Interviewer: The target is a Streptomyces glyoxalase: MSTPAAGPPLPVTTLLAVAPVTDLPRATTWYTHLLGRPADTHPMPSLAEWQLTPDTWLQLFHSPEHAGSTLINIGVPDLDRALAELAERGLEADTPQEGAGGTVRFAALYDPEGNRVTLIEGRG

The starting binder is a nanobody: EVQLVESGGGLVQAGGSLRLSCVASGIIFPNGPMAWYRQPPGNERDWVATIIAGMTDYADSVKGRFTVSRDNAKNTLYLQMNSLEPEDTATYYCWDYYLDIWGQGTLVTVSS

Co-folded model of the target and the binder:
């Protein structure tokens, strides 16, 4: 009995995540505090973006009718240090929790639109 | 290589309507940010509207009168312009942000 042939995995090169927001200046300020730096580009009035890693981007787009339902997970090397730094910047997170049988730790924050941003340690 | 080609411009009376089309002649990023800009005679190019993944946004001066849409099957971006005013007179350009390419433009003239 042979194992089914597996095709090559999708050769992913880039991930761009779009978070719709109702107030782009206010949201941009919040994500500036979250990420510790201003947006990398603001190519048009409705779009601001950060390059989170060489291959990943977060984009904020002004779209009130789609705002408030985005769920984003961001991996960090040290959750406790990240949360302490964010608290000094005025950003509060939920109490950290464990997942995956104790192999990951995570905590959620909410932007002014109600979008959920979860910081995860132990996912890579 | 990819080219963007606008069409649908022309002369129209104030209060009238036009629909502009922008056809891509090659592979573009699906649902990536595309925009309409316009350049009034003797002026700088101004932002008009943006579409990303079906979400749209507009400059205040056109909100409620203009609608941007995309037909992925036809590889075409549209700008529906209603209640046109003489101040809308301009050359209209489409722009693909990821590829950083512009169309040649299509002239819209709105007479009073």

Where do they meet?

Designer: With each chain numbered sequentially, the site spans target strand residues L16, V18, P20, L47, E49, Q59, F61 and H62, loop residues T41, P43 to S46 and S63, and helical H66. The nanobody meets it mainly through CDR2 and CDR3. All structures and binding outcomes here are computed, and none has been measured.

Interviewer: What does T50S do in the binder's CDR2?

Designer: It is predicted to boost binding. Serine keeps threonine's hydrogen bond to target S46 and its contact with F61, but leaves M44, which binder A35 now meets. Binder D57 also gains a hydrogen bond to S46. Dropping the methyl may let these neighbors settle closer. This mutant becomes the baseline.

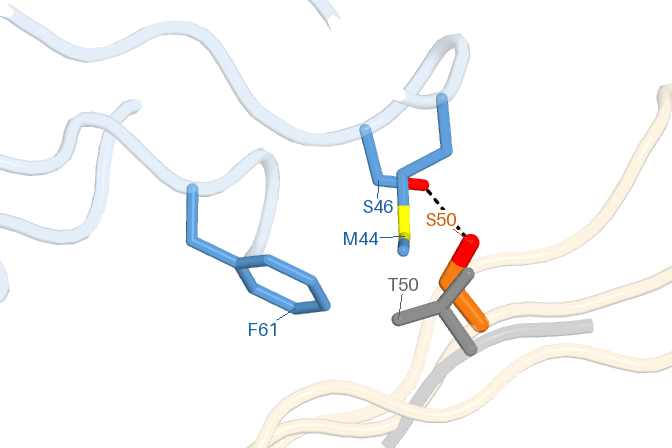
T50S near target M44, S46 and F61, with the old side chain gray, the new one orange and target residues blue. Dashes in these pictures mark polar contacts in a single prediction; the text goes by what most predictions agree on, which may be fewer bonds.

Interviewer: And Y97R, in CDR3?

Designer: That mutant is predicted to bind more weakly. Tyrosine hydrogen-bonds to target T41 and E49 and lies against P43 and L47. Arginine forms a salt bridge with E49 and keeps P43, but loses T41 and L47. Charge pairing apparently cannot make up for the ring's fit.

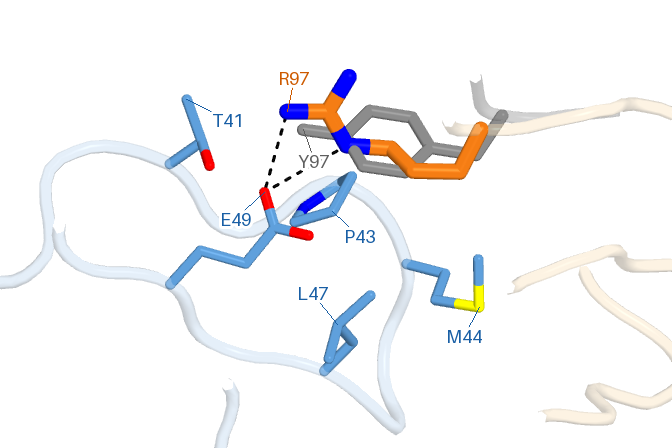
Y97R with target T41, P43, L47 and E49.

Interviewer: What about D57K, in CDR2?

Designer: It is expected to reduce affinity sharply. Aspartate hydrogen-bonds to target S46 and H62, and lysine, longer and positive, cannot accept such bonds. The mutant has no reliable docking arrangement, so its contacts are unknown.

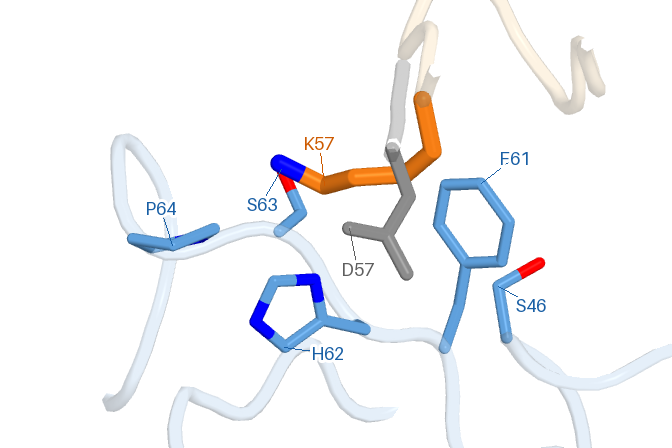
D57K beside target S46, F61 and H62.

Interviewer: Suppose CDR2 takes I52K+D57N.

Designer: The pair is computed to be highly unfavorable, with no trustworthy pose. It puts a charge where isoleucine rests on target V18 and F61, and removes the charge beside S46 and H62. Either could be responsible.

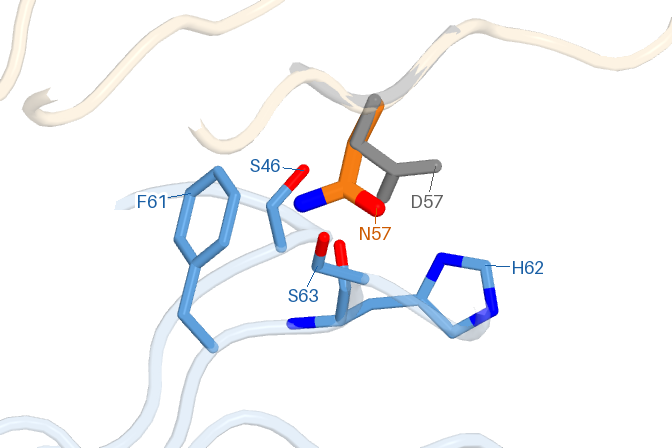
D57N laid onto the earlier design's pose, near target S46, F61 and H62.

Interviewer: How about I52F alone?

Designer: This mutant is predicted to bind more tightly. Phenylalanine keeps isoleucine's contacts with target V18 and F61 and also reaches Q59, although binder D57 slips off F61. The ring plausibly covers this greasy strand surface well. The baseline is now T50S+I52F.

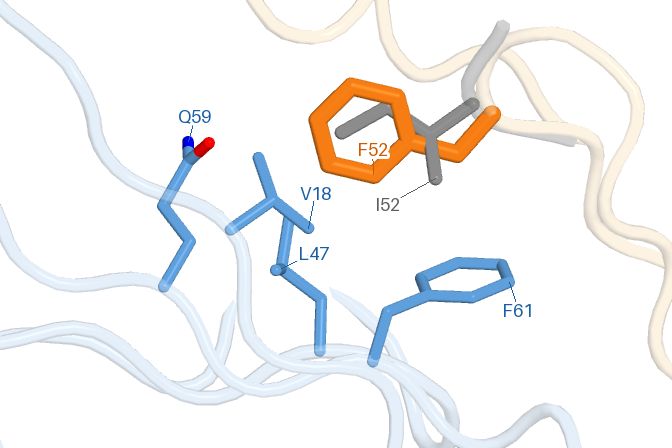
I52F with target V18, Q59 and F61.

Interviewer: What comes of I51L+Y97W, in CDR2 and CDR3?

Designer: Together they are predicted to diminish binding greatly. Binder position 51 only grazes target F61 to begin with, and leucine makes no lasting contact. Tryptophan keeps P43 and the E49 hydrogen bond and reaches L16, but loses T41, M44 and L47. Binder Y98 also loses its hydrogen bond to target Q59. The bulkier ring may displace CDR3, though I51L could contribute.

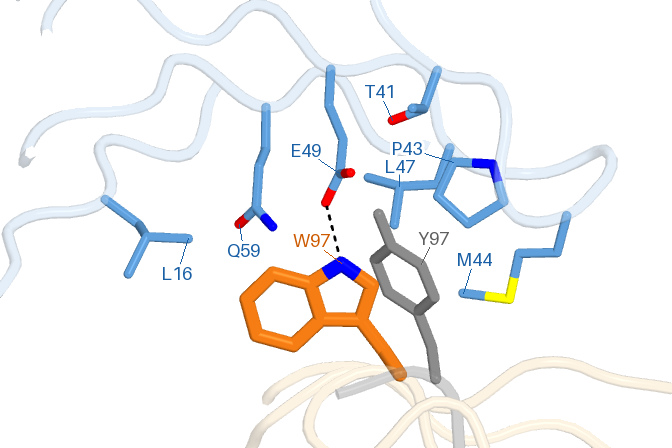
Y97W among target L16, T41, P43, L47 and E49.

Interviewer: And F52I+Y98L, in the same loops?

Designer: That mutant is predicted to bind much more weakly. Isoleucine retains target V18 and F61 but not Q59. At 98, leucine has no hydroxyl to bond with Q59 and merely brushes L16. Undoing I52F should cost something by itself, and the larger drop suggests that Y98 matters too.

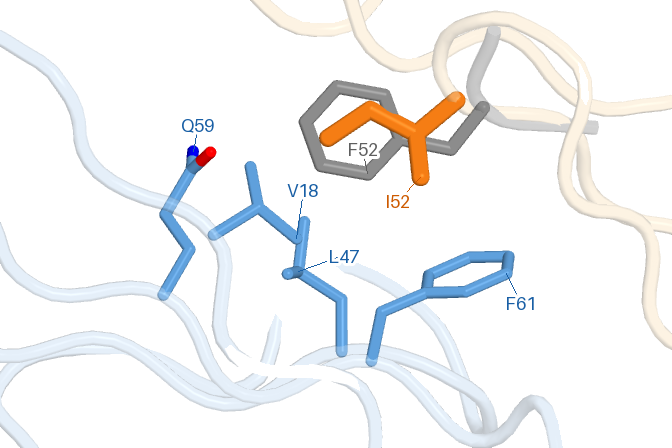
F52I beside target V18, Q59 and F61.

Interviewer: What happens with G54K+Y97T, again in CDR2 and CDR3?

Designer: Affinity is expected to fall steeply. Lysine skims target H66, where glycine had no lasting contact. Threonine keeps only P43 from tyrosine's contacts, probably being too short to reach T41 and E49. Losing glycine's backbone freedom might also matter, so the blame can't be divided.

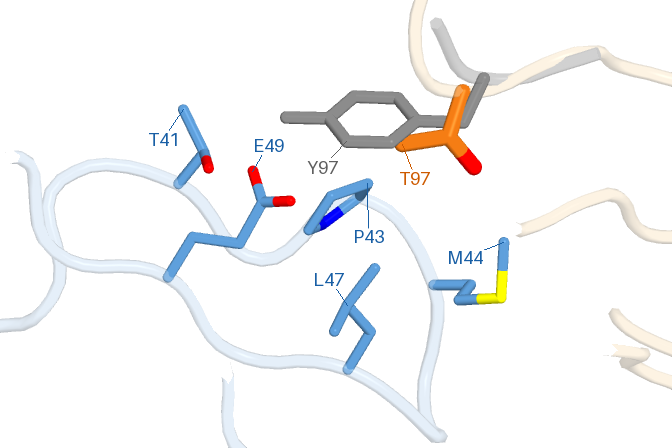
Y97T with target T41, P43, L47 and E49.

Interviewer: Does A53G, in CDR2, change anything?

Designer: Predicted binding is essentially unchanged. Neither residue holds a contact with the target, so the methyl seems dispensable. The baseline keeps alanine.

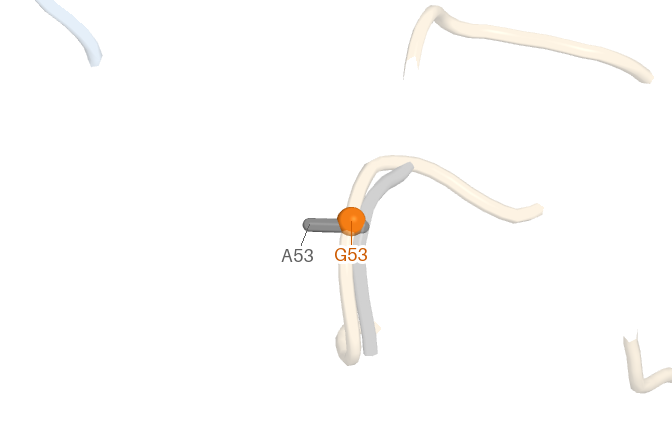
A53G, with no target residue close enough to draw.

Interviewer: What about D57E?

Designer: It is computed to be very unfavorable, and the complex has no dependable pose. Glutamate preserves the charge but adds a methylene, which suggests that the hydrogen bonds to target S46 and H62 need a short reach.

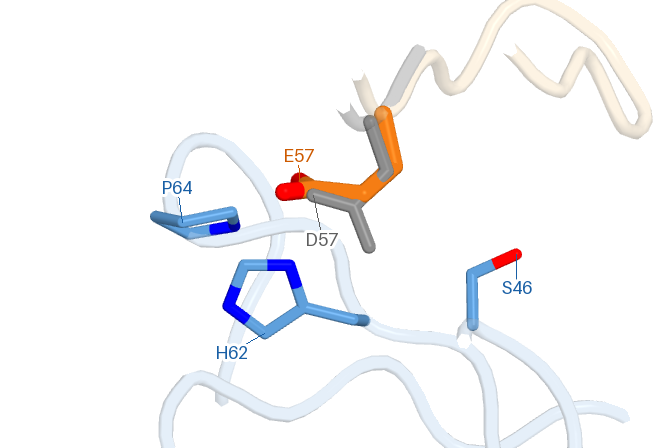
D57E near target S46, H62 and P64.

Interviewer: And F52L?

Designer: It is predicted to bind about as well as the baseline. Leucine keeps target V18 and F61 and loses Q59, while binder D57 regains F61. So neither the ring nor its Q59 contact appears essential. Isoleucine touches the same residues as leucine yet fares worse than phenylalanine, perhaps because it branches nearer the backbone. F52 stays.

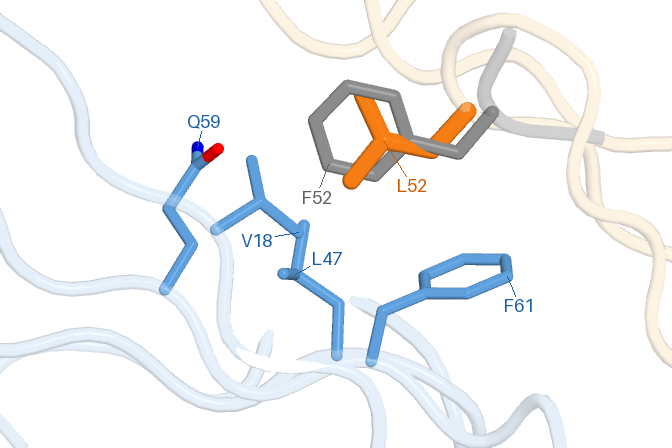
F52L with target V18, Q59 and F61.

Interviewer: In CDR1, how does P33H fare?

Designer: It is predicted to diminish binding substantially. Proline rests on target L47. Histidine keeps that, adds M44 and F61, and hydrogen-bonds to Q59, as binder Y97 now does too. However, binder F52 and Y98 lose Q59, and A35 loses M44. The larger side chain seems to gain contacts by crowding out its neighbors.

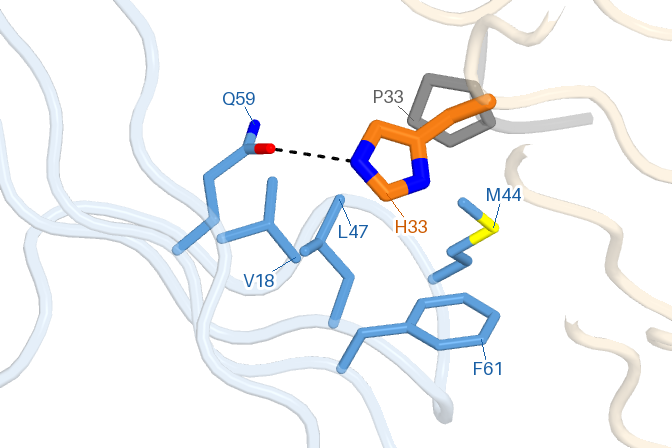
P33H among target M44, L47, Q59 and F61.

Interviewer: What does D57S do?

Designer: It is expected to reduce affinity. Serine still hydrogen-bonds to target H62 and touches F61, but loses S46, which binder framework residue W47 now meets. A small polar group evidently preserves the pose without bridging S46 and H62 as aspartate does.

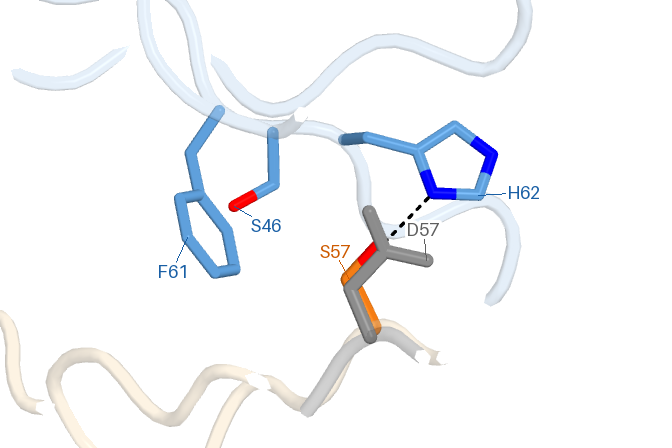
D57S beside target S46, F61 and H62.

Interviewer: And W95I, in CDR3?

Designer: Weaker binding is predicted. Tryptophan lies across target P43 and M44, whereas isoleucine hardly reaches M44. Hydrophobicity alone seems insufficient here without the broad ring.

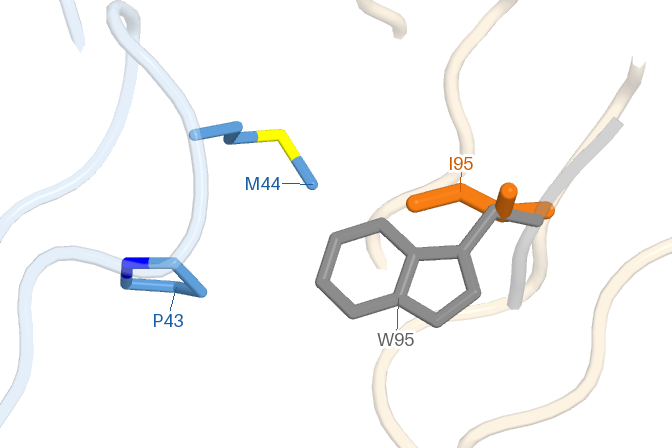
W95I with target P43 and M44.

Interviewer: What about A35Q+T56V, in CDR1 and CDR2?

Designer: The combination is computed to be strongly unfavorable, with no credible pose. Alanine sits against target M44, where a long polar glutamine may not fit. Threonine only brushes F61 and H62, but valine removes its hydroxyl, and the effects can't be separated.

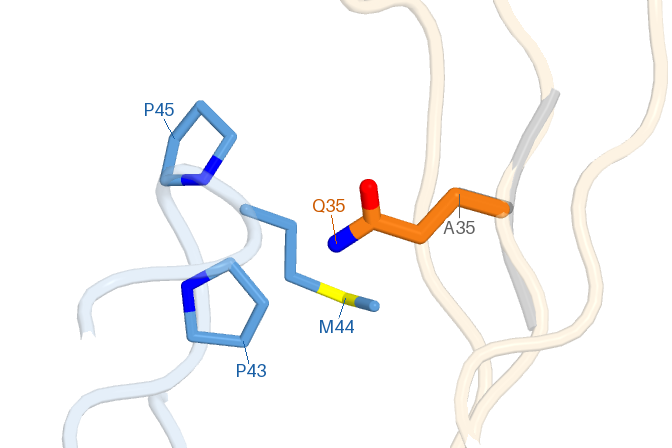
A35Q laid onto the earlier design's pose, near target P43, M44 and P45.

Interviewer: And P30G+L99H, in CDR1 and CDR3?

Designer: This pair is expected to enhance affinity. Neither position holds a contact with the target before or after, though binder P33 now touches target M44. The loops may sit differently, but the contacts don't really explain the gain or credit either replacement. Both join the baseline.

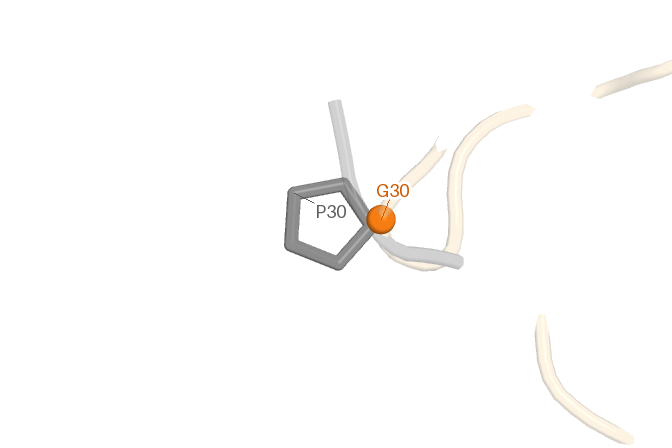
P30G, with no target residue near enough to show.

Interviewer: What does Y97K do?

Designer: It is predicted to bind far more weakly, and no reliable pose emerges. Lysine could in principle pair with target E49, but it lacks the flat ring that tyrosine lays against P43 and L47.

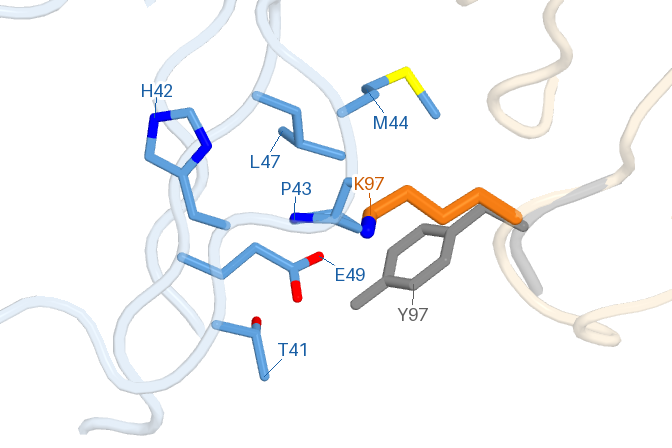
Y97K laid onto the earlier design's pose, near target P43, L47 and E49.

Interviewer: Which design comes out best overall?

Designer: P30G+T50S+I52F+L99H, which is predicted to bind much more tightly than the starting nanobody, with a confidently modelled interface. Its sequence is: EVQLVESGGGLVQAGGSLRLSCVASGIIFGNGPMAWYRQPPGNERDWVASIFAGMTDYADSVKGRFTVSRDNAKNTLYLQMNSLEPEDTATYYCWDYYHDIWGQGTLVTVSS

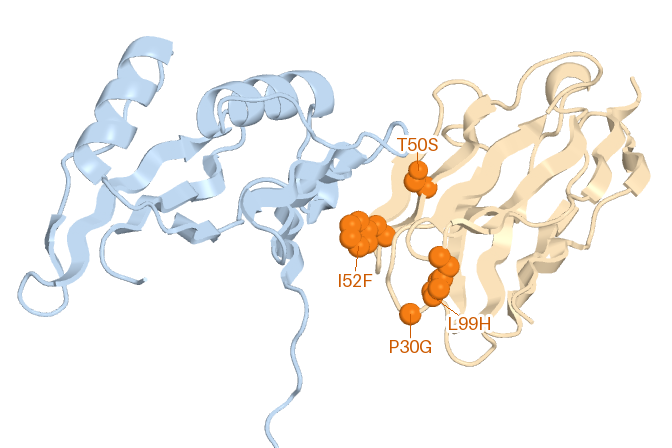
The final complex, with the target pale blue, the binder pale orange and side chains that differ from the start as orange spheres.

Interviewer: So what does this target want from a binder?

Designer: The predictions favor hydrophobic cover flanked by well-placed hydrogen bonds. In CDR2, that means phenylalanine or leucine at 52 over target V18 and F61, serine at 50 beside S46, and aspartate at 57 bridging S46 and H62. Binder M55 covers target P20, F61, S63 and H66, though no mutant tests it.

In CDR3, they favor tryptophan at 95 on target P43 and M44, tyrosine at 97 across P43, L47 and E49, and probably tyrosine at 98 for Q59. In CDR1, compact residues seem to suit 33 and perhaps 35, beside target M44. Glycine at 30 and histidine at 99 are favored as a pair.

They argue against lengthening binder residue 57, trading Y97 for a positive charge, shrinking W95, or adding bulk at 33 that displaces existing contacts.